Biochemist: The target is an LppP/LprE family lipoprotein from Streptomyces: MDRAVLRIKRLGYTADTKASTLKNLRGPLRAIHAHCTGSVDGKCVSVFFFYGNEYAGYDVTAAAQSTIKSQDGKTVTLSYPVYLPTDPQCCHSGGEREYQARWEDGKVIFSPPLPENPNYPDE

The starting nanobody, numbered sequentially along its chain, is: EVQLVESGGGLVQPGRSLTLSCAASGFTFSRKNMGWYRQAPGKQRELVAAISYGRTFYADSVKGRFTISRDNAKNSIYLQMNSLRPEDTALYYCARLLPIGGEENNVWGQGTQVTVSS

Co-folded model of the target and the binder:
Amino acid sequence: MDRAVLRIKRLGYTADTKASTLKNLRGPLRAIHAHCTGSVDGKCVSVFFFYGNEYAGYDVTAAAQSTIKSQDGKTVTLSYPVYLPTDPQCCHSGGEREYQARWEDGKVIFSPPLPENPNYPDE
Amino acid sequence: EVQLVESGGGLVQPGRSLTLSCAASGFTFSRKNMGWYRQAPGKQRELVAAISYGRTFYADSVKGRFTISRDNAKNSIYLQMNSLRPEDTALYYCARLLPIGGEENNVWGQGTQVTVSS
């Protein structure tokens, strides 16, 4: 996992998960939550996926917010607050939507399919 | 059909500036995730800058020197590149950034070459 954190840093993000937690993640599918390095408002985040020792991509380039609700080495459950266009950044009013990520056919697959902008899914 | 057309590349001396443009068509442009990637010879393609719903992101190697911007009225994004260095030499791609599946799912332009040399 140390190489995973370095990979995320080279991509311009800072991992949010402490090293002790990363050591305890069960594989082969692992997810690491990260924020855009240098973001001042904390509303620039991505989730990076790894399968075994291989980088497997990310959910979105820059979500306003996301949470890894759980992961067990097979399935990663993600939650995204949904913002209406008039919502302030502090306070979403569209609820939350959950997605499960799994490794299928050599890639990460979301169920239900992940929208391009999960925090604004109807736009 | 979706099209992304880059322009503005060229040969420049170190320390100079260059502005890349990317014109988009064939999709509703506003609020879409857009970005600039680059690929130097013998290296993997890397994300340089991205813009999403008014939020910007920059790779550490370009932060403070490059600025991404968006003009929804012109369906365009731009990359202002200042204080250019030889290591910025690369083919620069505009991309519509799509979720999961990595870079293979992105919609790409054909690229514009930037060469920084004395």

Structural biologist: Every structure and binding outcome here comes from computation, not experiment.

Biochemist: Is changing the binder's threonine 56 to methionine and leucine 97 to arginine an improvement or a regression?

Structural biologist: A predicted regression. Neither the starting design nor this candidate, changed in CDR2 and CDR3, docks reliably, so contacts can't explain it.

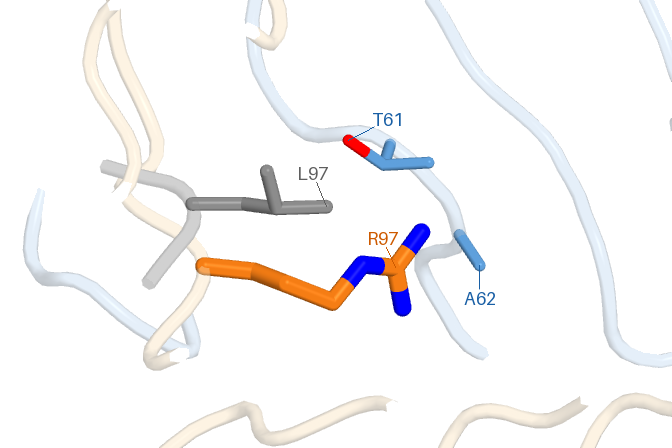
Leucine 97 to arginine (old side chain gray, new orange), with target Thr61 and Ala62 (blue). Here and below, any dashes link polar atoms that lie close in one sampled model; the discussion ignores those that don't recur across predictions.

Biochemist: Would phenylalanine 57 to lysine with arginine 96 to glutamine outcompete the parent sequence?

Structural biologist: No, it is expected to lose. Its placement is also uncertain, leaving the cause open.

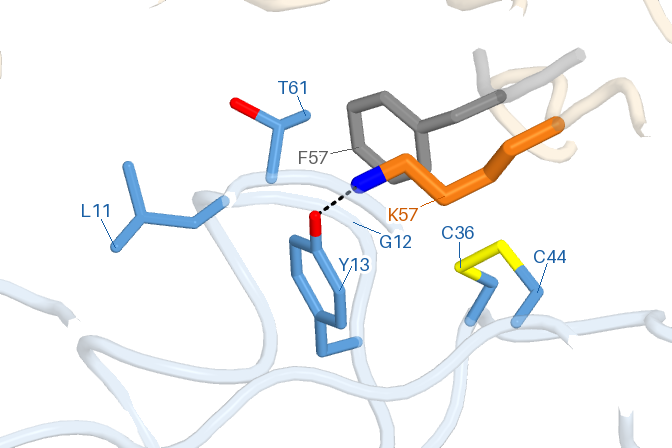
Phenylalanine 57 to lysine, with target Tyr13, Cys36 and Cys44.

Biochemist: Which way, if any, would phenylalanine 29 to isoleucine and serine 52 to asparagine move binding?

Structural biologist: Upward, by prediction, and a defined pose emerges. In CDR2, Asn52 hydrogen-bonds to target Asn117 and the backbone of target Ala62, so its amide seems suited to these loops. Ile29 makes no consistent contact, though it might help shape CDR1. Both changes enter the parent sequence.

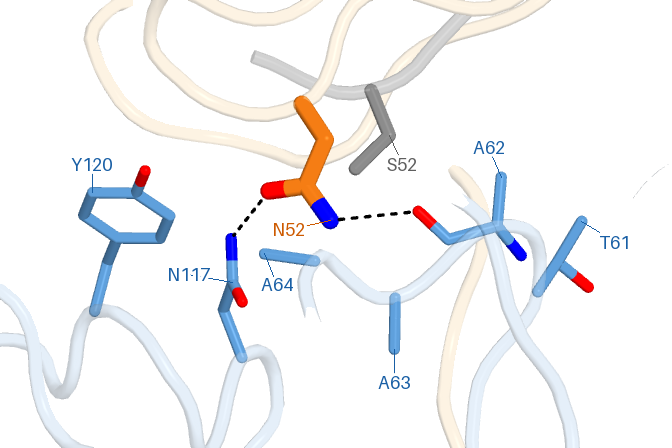
Serine 52 to asparagine, with target Ala62 and Asn117.

Biochemist: Do leucine 97 to arginine and leucine 98 to tyrosine give the target a stronger partner?

Structural biologist: No, a far weaker one as modelled. In the parent sequence, CDR3's Leu97 rests against target Thr61 and its Leu98 against target Glu116. Larger, more polar side chains may not fit together there, but the candidate has no dependable pose.

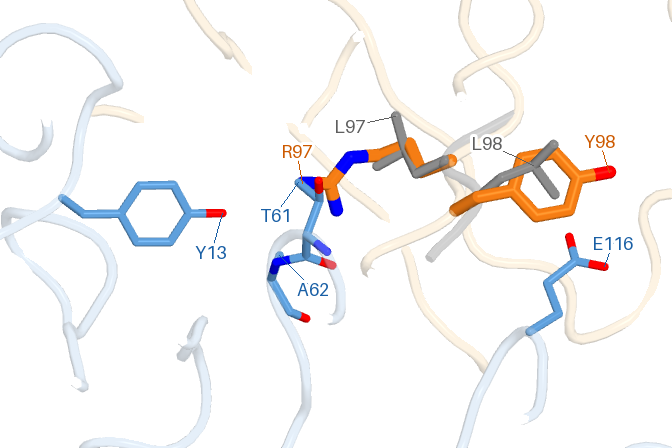
Leucine 97 to arginine and leucine 98 to tyrosine, overlaid on the parent sequence's pose, with target Thr61 and Glu116.

Biochemist: Your verdict on arginine 31 to leucine with asparagine 52 to lysine: tighter, looser or the same?

Structural biologist: Predicted to be much looser, with no clear placement. CDR1's Arg31 only grazes target Pro85 and Asn117, whereas the binder's Asn52 makes hydrogen bonds that a long, charged lysine probably can't reproduce. Either change could be responsible.

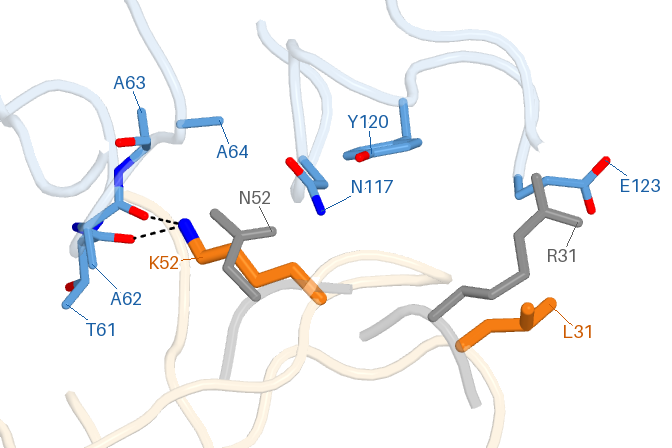
Asparagine 52 to lysine and arginine 31 to leucine, with target Ala62, Asn117 and Glu123.

Biochemist: With asparagine 52 to histidine and arginine 96 to glutamine, does it bind less well?

Structural biologist: Yes, far less well in the prediction, and the pose becomes uncertain. Histidine's ring may disrupt the bonds to target Ala62 and Asn117, while neutral glutamine can't keep binder Arg96's salt bridge with target Glu116.

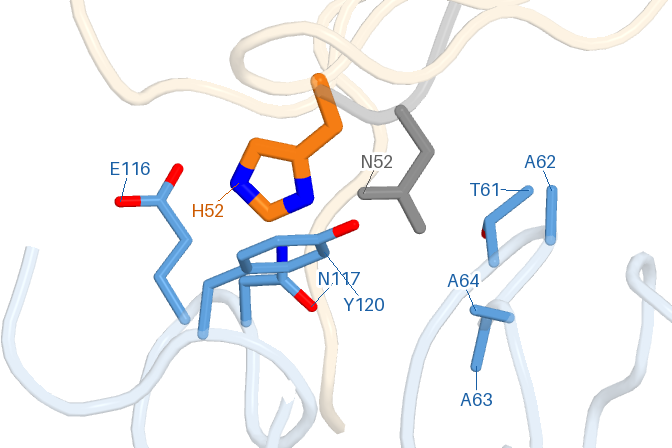
Asparagine 52 to histidine, with target Ala62, Glu116 and Asn117.

Biochemist: Is isoleucine 100 to valine with glycine 102 to threonine a step forward or back?

Structural biologist: A predicted step forward. In CDR3, the smaller Val100 keeps isoleucine's hydrophobic contact with target Phe110 and Leu114, and its backbone bond to target Asp59, though not to Tyr58. Thr102 brushes target Gly57 and Tyr58 as glycine does, plus Tyr55. Elsewhere, binder Arg55 gains a hydrogen bond to target Tyr120, perhaps reflecting better seating. Both changes carry forward.

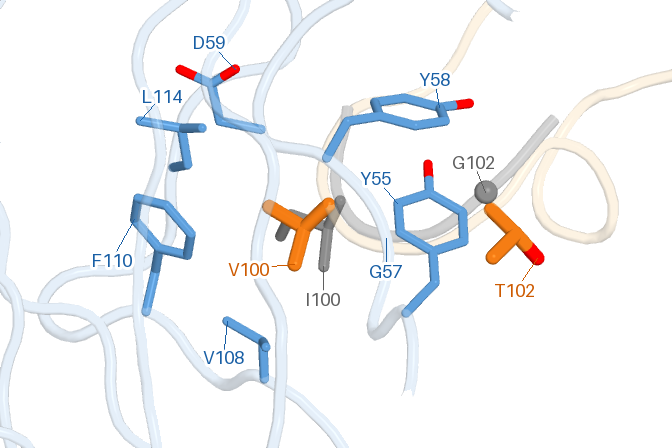
Isoleucine 100 to valine and glycine 102 to threonine, with target Tyr58, Asp59, Phe110 and Leu114.

Biochemist: Would leucine 97 to proline with threonine 102 to proline beat this parent sequence?

Structural biologist: No, it is expected to lose heavily, and can't be placed reliably. Binder Leu97's packing against target Thr61 is at stake, and although binder Thr102 contacts little, prolines restrict the backbone and may distort CDR3.

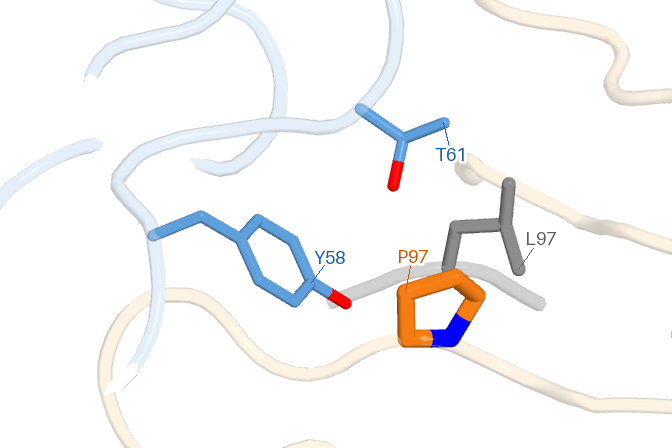
Leucine 97 to proline, with target Tyr58 and Thr61.

Biochemist: Where would arginine 96 to asparagine and valine 100 to phenylalanine take binding?

Structural biologist: Sharply downward, as computed. Asn96 offers target Glu116 a hydrogen bond in place of a salt bridge. Phe100 leaves target Phe110 and Leu114 and merely skims Ala56, Tyr58 and Asp59, suggesting the ring is too bulky. A new salt bridge from binder Lys32 to target Glu116 doesn't compensate.

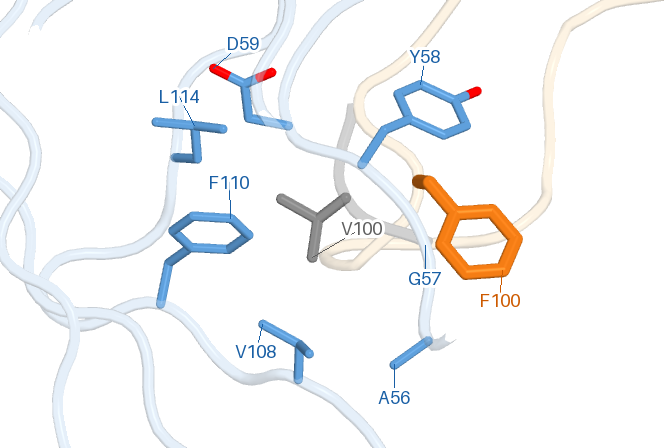
Valine 100 to phenylalanine, with target Tyr58, Asp59, Phe110 and Leu114.

Biochemist: Glycine 54 to serine with leucine 98 to arginine: tighter, looser or unchanged?

Structural biologist: Much looser, by prediction. CDR2's Ser54 loses glycine's faint contact with target Gln89. Arg98 gives up leucine's packing against target Glu116 and only grazes Tyr58, forming no salt bridge. CDR2 may also need glycine's flexibility.

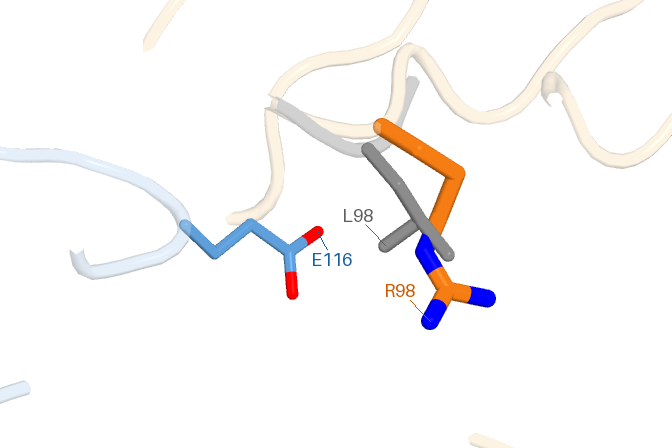
Leucine 98 to arginine, with target Glu116.

Biochemist: Does phenylalanine 57 to asparagine with leucine 98 to arginine make a stronger partner?

Structural biologist: Yes, stronger as modelled, and it becomes the parent sequence. Where Phe57 lies against target Cys36, Cys44 and Ala62, Asn57 meets target Tyr13 and Cys36 and hydrogen-bonds to Leu11's backbone. Arg98 keeps leucine's packing against target Glu116 and adds a salt bridge.

The pose shifts too. Binder Asn33 bonds to target Thr61, and framework Asp60 to target Arg10, while binder Arg55 lets go of target Gln89 and Tyr120, and binder Leu97 eases off target Thr61. Since Arg98 also appears in the previous candidate, its value seems to depend on the accompanying change.

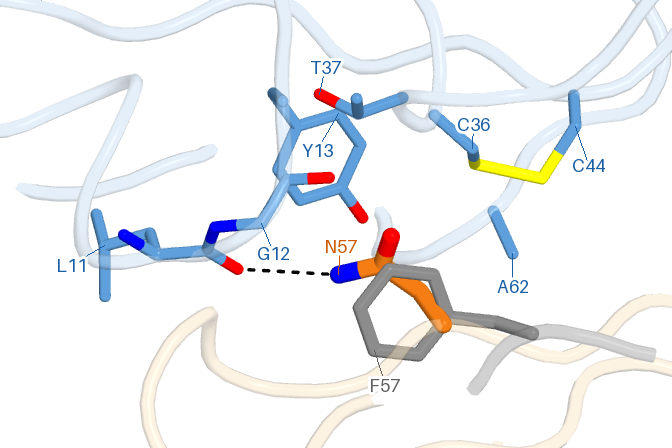
Phenylalanine 57 to asparagine, with target Leu11, Tyr13 and Cys36.

Biochemist: Do asparagine 52 to aspartate and leucine 97 to proline weaken binding?

Structural biologist: Yes, greatly in the prediction, leaving no trustworthy pose. Binder Asn52 bonds to target Asn117 and the backbone of Thr61 and Ala62; aspartate has a similar shape but lacks the amide's hydrogen-bond donor. Binder Leu97 now makes only light contact, yet proline could still bend CDR3.

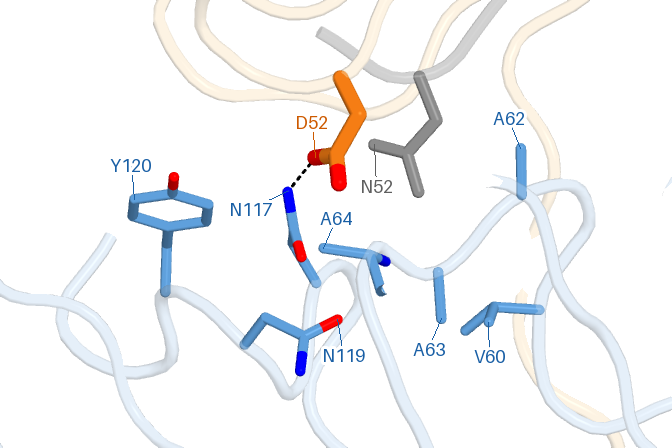
Asparagine 52 to aspartate, with target Ala62 and Asn117.

Biochemist: Is threonine 56 to valine with arginine 98 to glutamate an improvement or a regression?

Structural biologist: A large predicted regression. Position 56 hardly reaches the target either way, but Glu98 puts negative charge beside target Glu116, probably repelling it. Binder Arg96 also loses its salt bridge there, though Lys32 gains one, and binder Asn52 loses its bond to target Asn117.

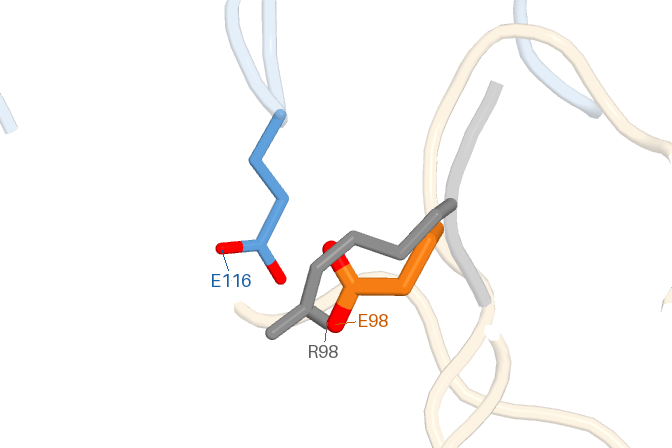
Arginine 98 to glutamate, with target Glu116.

Biochemist: Would arginine 96 to glutamate with leucine 97 to lysine outcompete the parent sequence?

Structural biologist: No, it is expected to fall far behind. Lys97 packs against target Tyr58 and Thr61 and hydrogen-bonds to the tyrosine, and binder Lys32 pairs with target Glu116. But Glu96 replaces a salt bridge to that glutamate with a like charge, which plausibly outweighs those gains.

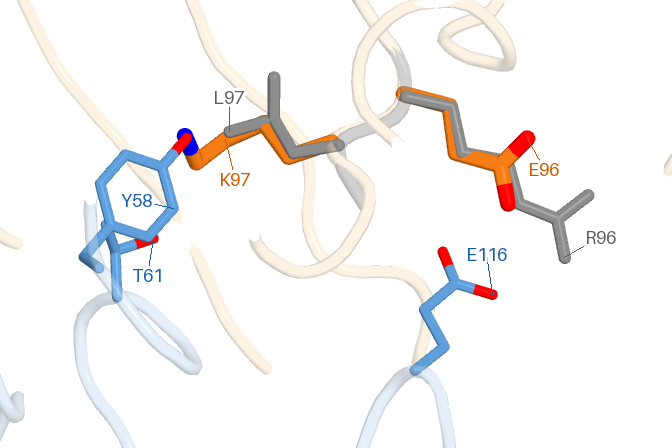
Leucine 97 to lysine and arginine 96 to glutamate, with target Tyr58, Thr61 and Glu116.

Biochemist: In what direction would proline 99 to valine and valine 100 to isoleucine move binding?

Structural biologist: Steeply downward, as computed. Val99 retains proline's contacts with target Leu114 and Glu116. Val100 nestles among target Phe49, Gly57, Tyr58, Val108 and Phe110, whereas Ile100 packs against just Phe110 and Leu114, despite backbone bonds to target Tyr58 and Asp59. The pose shifts, breaking bonds from binder Asn33 and Asn52 to target Thr61 and Ala62, respectively. Added bulk or lost rigidity could be the cause.

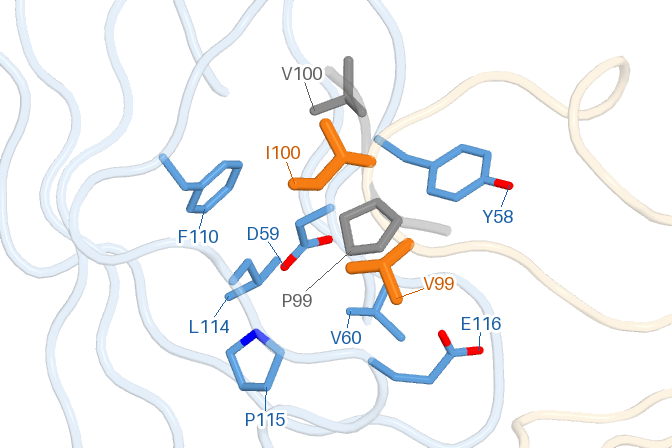
Valine 100 to isoleucine and proline 99 to valine, with target Tyr58, Phe110, Leu114 and Glu116.

Biochemist: Which design is best overall?

Structural biologist: The one carrying Ile29, Asn52, Asn57, Arg98, Val100 and Thr102, predicted to bind far better than the start, with a confidently modelled interface: EVQLVESGGGLVQPGRSLTLSCAASGFTISRKNMGWYRQAPGKQRELVAAINYGRTNYADSVKGRFTISRDNAKNSIYLQMNSLRPEDTALYYCARLRPVGTEENNVWGQGTQVTVSS

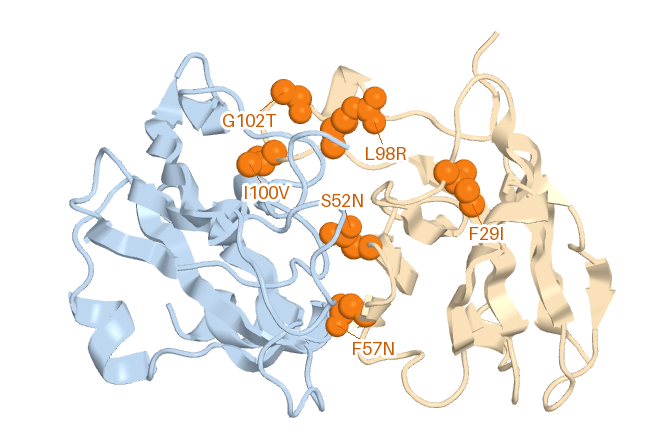
The final complex, target pale blue and binder pale orange, with side chains that differ from the start as orange spheres.

Biochemist: What does this target want from a binder?

Structural biologist: The changes come in pairs, so individual preferences are inferred. In CDR3, the predictions favor positive Arg96 and Arg98 around target Glu116, Pro99 against target Leu114, and a compact, hydrophobic Val100 beside target Phe49, Val108 and Phe110.

In CDR2, they favor small neutral amides: Asn52 for target Thr61, Ala62 and Asn117, and Asn57 for target Leu11's backbone. Binder Tyr53 lies against target Tyr120, and binder Arg55 bonds to the target backbone at Lys43 and Ala62. In CDR1, Arg31 pairs with target Glu123 and Asn33 with target Thr61, while framework Asp60 and Lys63 hold the target backbone at Arg10, Gly12 and Thr37.

The predictions disfavor acidic residues at binder positions 96 and 98, neutral amides at 96, an aromatic ring at 100, new prolines in CDR3, and lysine, histidine or aspartate at 52.